# Reshaping a minibinder against a Cupriavidus DUF3562 protein

The target was a DUF3562 domain-containing protein from Cupriavidus, and the sequence used may represent just one domain of it.

Target sequence: MKHDSDEGRELEIRNVLINKWDPIGIKDVPEARDEYDSYIPAILELIERGADLDVLSSYLVWVEAERIGLPVRLAIAKEVANELLTHNRSH

Starting minibinder, 92 residues: QNFRKLKKTFTRIFTKAVPKIVGGVDDRELAEEIKEEAEEEFEEALEEIIEEMEEEEEDEEGEIIVAELFKNAFYRLVDKVAKKVQKKKKKQ

Predicted structure:
Amino acid sequence: MKHDSDEGRELEIRNVLINKWDPIGIKDVPEARDEYDSYIPAILELIERGADLDVLSSYLVWVEAERIGLPVRLAIAKEVANELLTHNRSH
Amino acid sequence: QNFRKLKKTFTRIFTKAVPKIVGGVDDRELAEEIKEEAEEEFEEALEEIIEEMEEEEEDEEGEIIVAELFKNAFYRLVDKVAKKVQKKKKKQ
């Protein structure tokens, strides 16, 4: 069941994906900012099921390689995953 | 190879972004002209990327180069469309 705080979590995740992850390089293209939105439900589900840093960063690198087609950036994916975990658990 | 995934990704982003950028132009004929020109330039960029790929090795460095070619082409074309729209909005 979705709560009012869930919309805040989605916005926080979107901001981290755009400003910290951004494998495509679209943060300066406002008309493309929705490109990462399709990954937010999976990220939320992983976090709610107790995914740790390794699991969440593995999802991000999987998206980079398999969905987008870009070279994998594991160090960045770990930094992003850590921030996602911190934001969603600091409430 | 990553080319098919990159082509699908950038075509999707380009196809969604350009109409939004030109939507700021009140003259619908002009907006369509800018959009059509951008689509032609994107197709030309894809052909240039394919030609460059034929000269690249099929290894990780080649994949990095192809990814950068897509990113550079996308940024260049989006920036070009945005500048055309800004010029037209100033004259309207």
């Amino acid at each position: 069941m979705k709560h009012d705080s869930d919309e805040g979590r989605e916005l926080e995740i979107r901001n981290v994906l755009i400003n910290k992850w951004d494998p495509i390089g679209i943060k300066d293209v406002p008309e493309a900012r929705d490109e990462y939105d399709s990954y937010i439900p999976a990220i939320l589900e992983l976090i709610e099921r107790g995914a740790d840093l390794d699991v969440l960063s593995s999802y991000l690198v999987w998206v980079e390689a398999e969905r987008i087609g870009l070279p994998v950036r594991l160090a960045i994916a770990k930094e992003v995953a850590n921030e996602l975990l911190t934001h969603n658990r600091s409430h | 190879q990553n080319f098919r995934k990159l082509k699908k990704t950038f075509t999707r982003i380009f196809t969604k972004a350009v109409p939004k950028i030109v939507g700021g132009v009140d003259d619908r004929e002009l907006a369509e002209e800018i959009k059509e020109e951008a689509e032609e330039e994107f197709e030309e960029a894809l052909e240039e990327i394919i030609e460059e790929m034929e000269e690249e090795e099929e290894d990780e460095e080649g994949e990095i180069i192809v990814a950068e070619l897509f990113k550079n082409a996308f940024y260049r074309l989006v920036d070009k469309v945005a500048k055309k729209v800004q010029k037209k909005k100033k004259k309207q």

The site spanned two stretches of the target. One was the loop from P23 to V29, followed by a helical patch carrying A32 and the acidic E31, D34 and E35. The other ran from a helix end, A65 to I68, into the loop of G69, L70 and P71. The binder met this surface with helices 1 and 3. All structures and outcomes here are predictions, with no affinity measurements behind them.

Each design was made from, and compared with, the best one so far, called the template.

## 1. N2R and A17V

The first design combined N2R with A17V and came out ahead in the prediction. On binder helix 1, alanine had reached only target E31, whereas valine also touched V29 and A32. Binder N2, in a loop, had grazed target G69, and arginine found no lasting partner. Helix 3 contacts changed too, with binder K71 leaving target P23, I24 and L70 for G25. Fuller packing by valine is a plausible cause, but neither substitution was tested alone. Both entered the template.

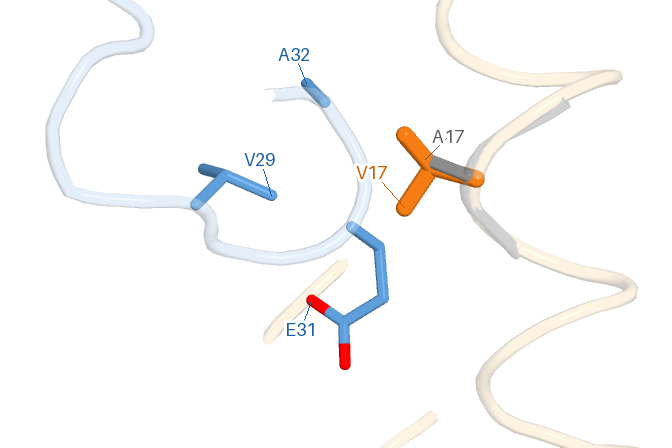
A17V, with the old side chain in gray, the new one in orange, and target V29, E31 and A32 in blue. Throughout, dashed lines are the polar contacts of just the one model drawn; the discussion ignores those that don't recur across predictions.

## 2. F10D

F10D was strongly disfavored by the calculation and was dropped. The phenylalanine on binder helix 1 had rested against target I24, and with aspartate the binder could not be placed reliably. A short, charged side chain probably could not replace a ring in this nonpolar spot.

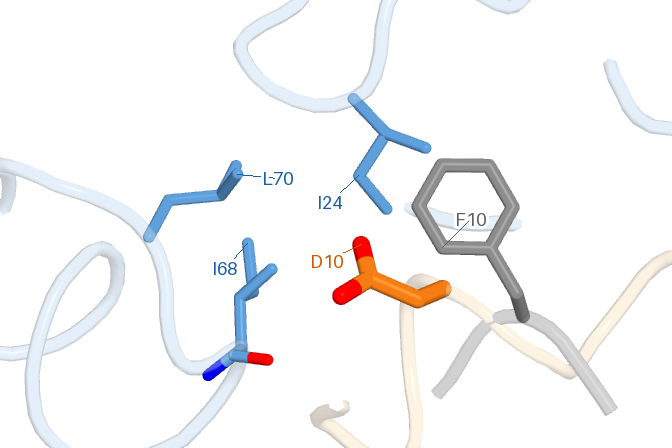
F10D laid onto the earlier design's pose, with target I24, I68 and L70.

## 3. F10E

Glutamate at the same position, F10E, gave a large predicted loss, so F10 stayed. It only brushed target I24, where the ring had made firm contact. The extra methylene did not rescue an acid here, suggesting that both variants suffered from lost hydrophobic surface and the cost of taking a carboxylate out of water.

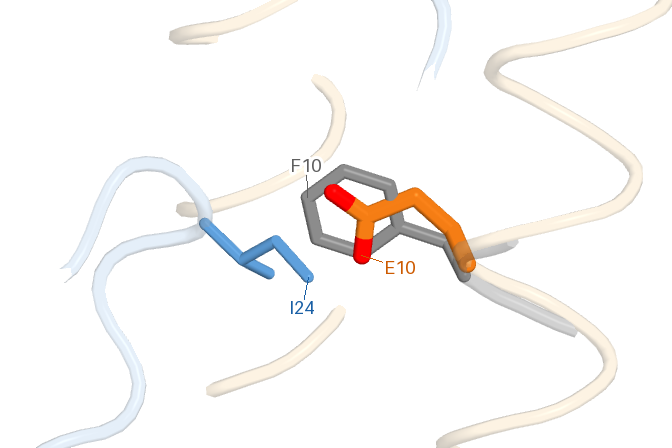
F10E beside target I24.

## 4. F74Y

The F74Y design came out far behind in the prediction and was set aside. On binder helix 3, phenylalanine had lain against target I26 and V29, but tyrosine kept only I26. Binder V17 also lost target V29, and new hydrogen bonds from binder R2 to the backbone of target G69 and L70 did not compensate. The added hydroxyl may have been hard to accommodate among these nonpolar side chains.

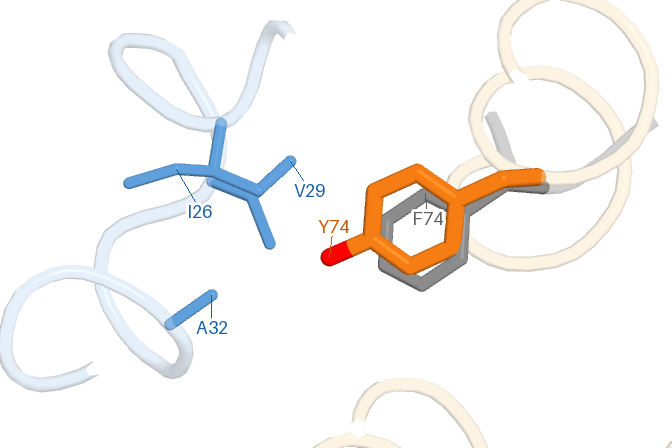
F74Y with target I26, V29 and A32.

## 5. K20R

K20R was computed to be favorable and joined the template. From binder helix 1, lysine and arginine made the same contacts: each lay along target E31, hydrogen-bonded to its backbone and formed a salt bridge with D34. The contacts therefore do not explain the gain, although the broad guanidinium group may offer better geometry for engaging both partners.

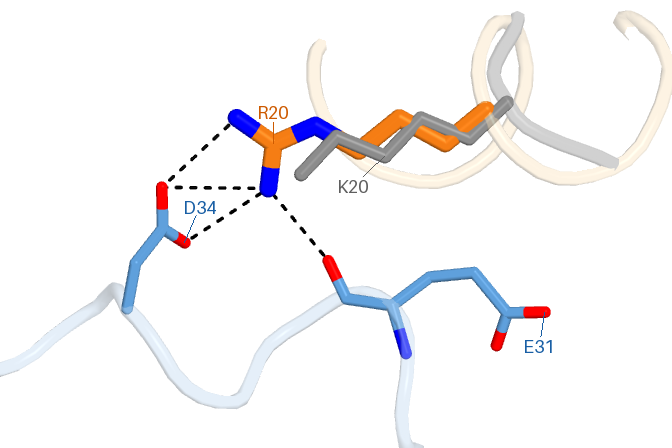
K20R with target E31 and D34.

## 6. I21L

With I21L the prediction hardly moved, and the template kept isoleucine. Both isomers leaned from binder helix 1 onto target E31, so the position of the branch seemed to matter little.

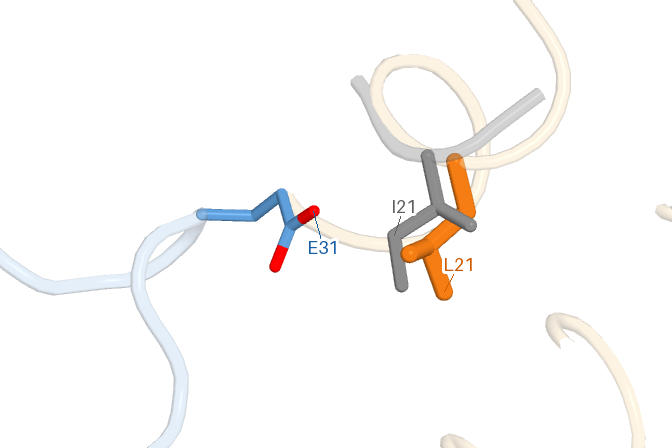
I21L next to target E31.

## 7. V17P and Y75N

Together, V17P and Y75N brought a large predicted loss, and neither was retained. In the template, binder V17 touched target E31 and A32. Binder Y75, on helix 3, covered target G25, I26, D28 and V29 and hydrogen-bonded to the backbone of G25 and D28. The variant had no trustworthy bound arrangement. Proline could have distorted helix 1, and asparagine was probably too small to span the target loop, but the two effects cannot be separated.

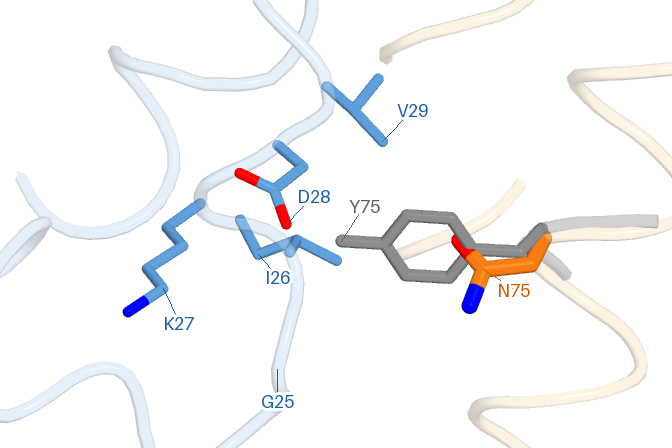
Y75N laid onto the earlier design's pose, with target G25, I26, K27, D28 and V29.

## 8. E60D

E60D was computed to be neutral and was not adopted. Neither acid at this position on binder helix 3 held a lasting contact with the target, which fits the lack of effect.

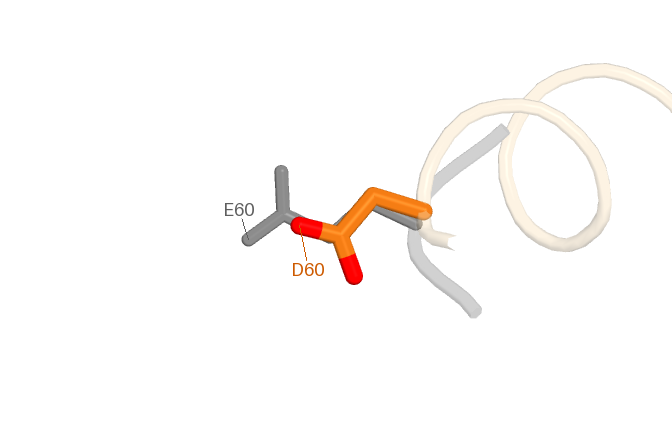
E60D, with no target residue close enough to draw.

## 9. L6H and I13Y

The calculation strongly disfavored the pairing of L6H and I13Y, both on binder helix 1, so the template stood. Leucine had contacted target G69 and L70, while histidine hydrogen-bonded to the G69 backbone and touched L70 and P71. Tyrosine kept isoleucine's partners, target I24 and E35. However, the binder shifted, and its K5 lost its salt bridge, backbone hydrogen bond and packing with target E66. Either ring might have displaced the helix.

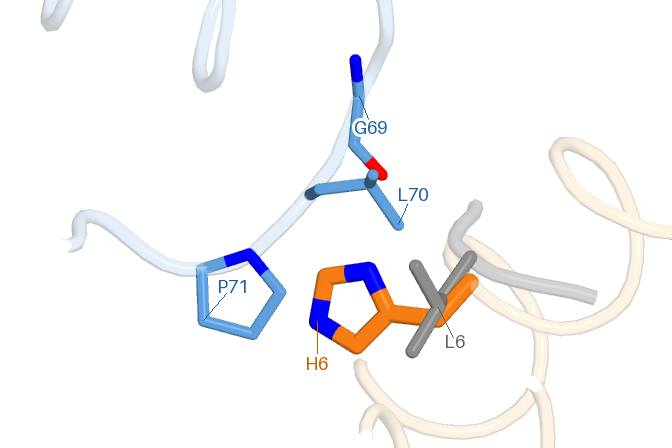
L6H with target G69, L70 and P71, the old binder laid onto the new pose.

## 10. A67H

A67H produced a predicted gain, and this design became the template. The alanine on binder helix 3 had scarcely reached target L70. Histidine settled against both L70 and I24 and hydrogen-bonded to the I24 backbone. Elsewhere, binder T9 exchanged packing against target I68 for I24, and binder E60 took over from I64 at target P71. The imidazole probably helped by bridging the two stretches of the site while offering the backbone a polar partner.

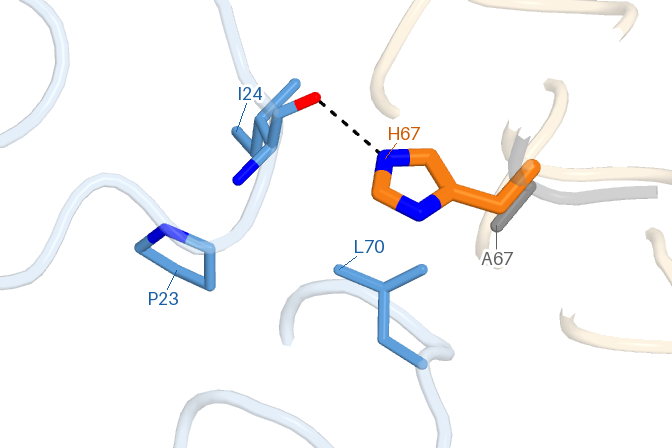
A67H with target P23, I24 and L70.

## 11. E60D

Tried on the new template, E60D came out level in the prediction and was left out. Binder E60 now touched target P71, and the shorter aspartate gave up that contact, which apparently contributed little.

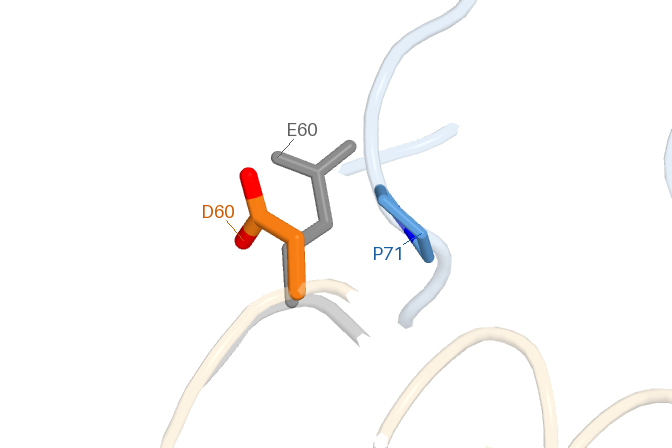
E60D near target P71.

## 12. I21L

I21L, repeated with binder H67 in place, made no appreciable computed difference. Leucine again preserved the contact with target E31, and isoleucine remained in the template.

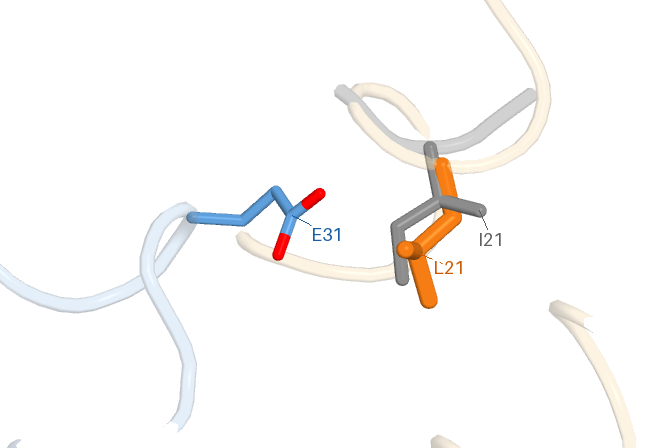
I21L alongside target E31.

## 13. E32K

The charge reversal E32K was neither favored nor disfavored by the calculation, and it was not carried forward. This position on binder helix 2 had no persistent target contact with either side chain. Positive charge away from the interface seemed to offer nothing, despite the acidic site.

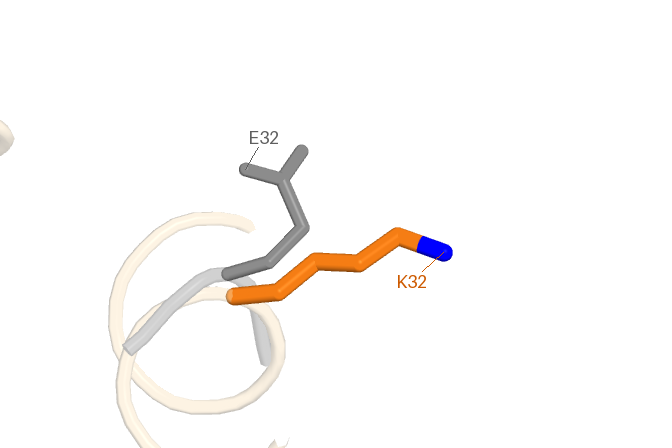
E32K, with no target residue near enough to be shown.

## 14. E63D

E63D left the prediction about where it was, so glutamate stayed. Both side chains touched target P71 from binder helix 3, suggesting that this contact tolerated a shorter acid.

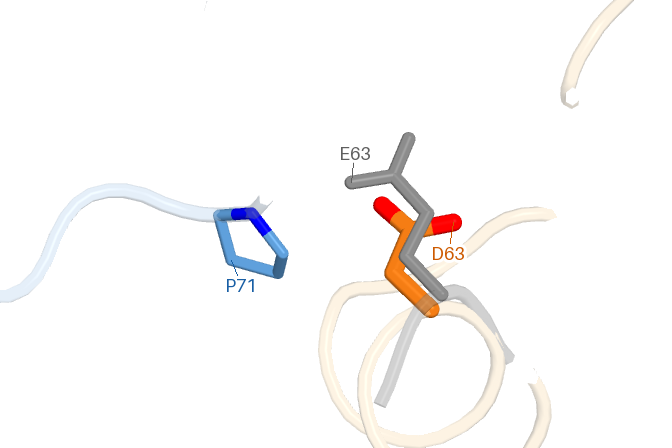
E63D beside target P71.

## 15. L6I and I13V

The design carrying L6I and I13V was computed to be on a par with the template, which it did not replace. Binder position 6 still met target L70, while valine at 13 kept target E35 but lost I24. Binder H67 also stopped packing against I24, and binder V78 picked up target V29. These modest aliphatic changes seemed tolerated, though opposing effects could have cancelled.

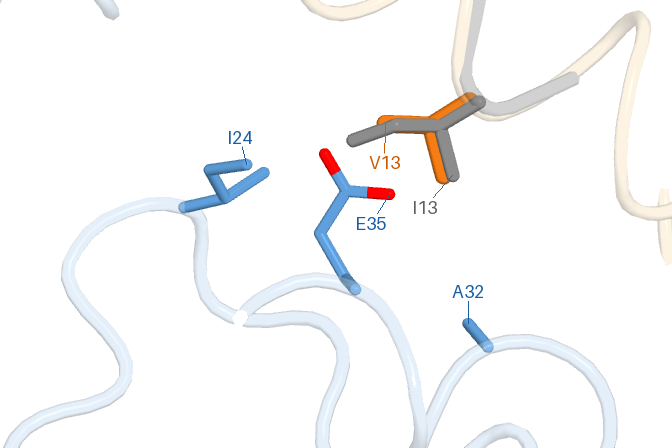
I13V with target I24, A32 and E35.

## 16. G24K and E55N

G24K with E55N gave neither a predicted gain nor a loss, and the template was unchanged. Binder position 24, on helix 1, and position 55, in a loop, had no stable target contacts before or after. The packing of binder H67 against target I24 again disappeared without evident cost, hinting that the histidine's value lay more in its other contacts.

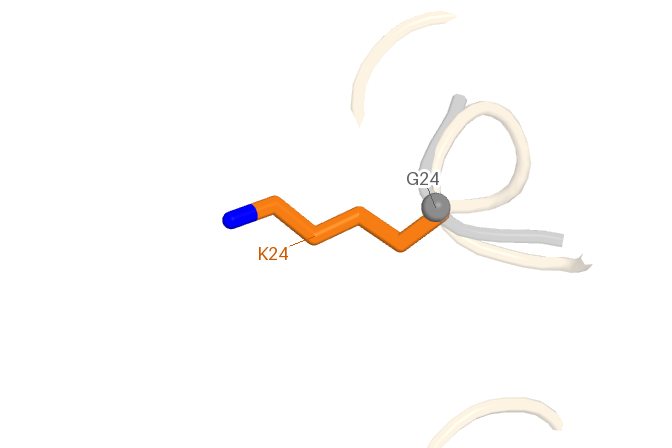
G24K, with no target residue within drawing range.

## The final design and what the target wants

The best design was the tenth, carrying N2R, A17V, K20R and A67H. It came out far ahead of the start in the prediction, and its interface was modelled with confidence.

Final sequence: QRFRKLKKTFTRIFTKVVPRIVGGVDDRELAEEIKEEAEEEFEEALEEIIEEMEEEEEDEEGEIIVHELFKNAFYRLVDKVAKKVQKKKKKQ

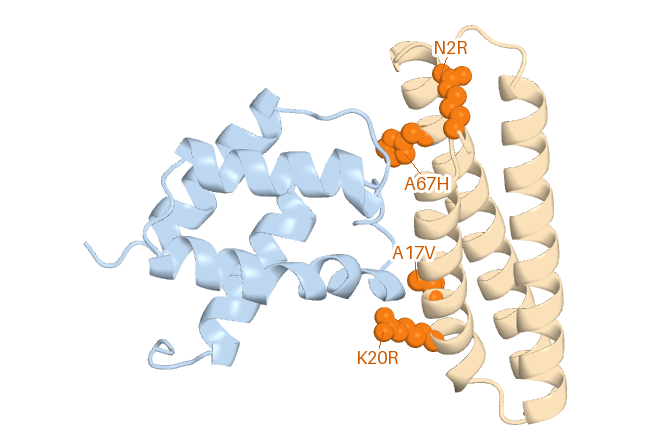
The whole final complex, with the target in pale blue, the binder in pale orange and the side chains that differ from the start as orange spheres.

The predictions favor a hydrophobic center, with binder F10 against target I24 and binder F74 against I26 and V29. Around it they favor aliphatic side chains: binder position 6 at target L70, 13 at I24 and E35, 17 at E31 and A32, and 21 at E31. Positions 6, 13 and 17 were changed only in pairs, so their individual preferences are less certain.

Polar rings suited places where they could hydrogen-bond to the target backbone, as binder H67 did at I24 and binder Y75 at G25 and D28, though only the histidine was tested alone. Basic side chains met the target's acids, with binder K5 at E66, R12 and K16 at E35, and K16 and R20 at D34. At position 20, arginine was favored over lysine.

The predictions argue against acids at binder position 10 and tyrosine at 74, and against the combinations V17P with Y75N and L6H with I13Y. Shortening the acids near target P71 or changing charge away from the interface brought no computed benefit.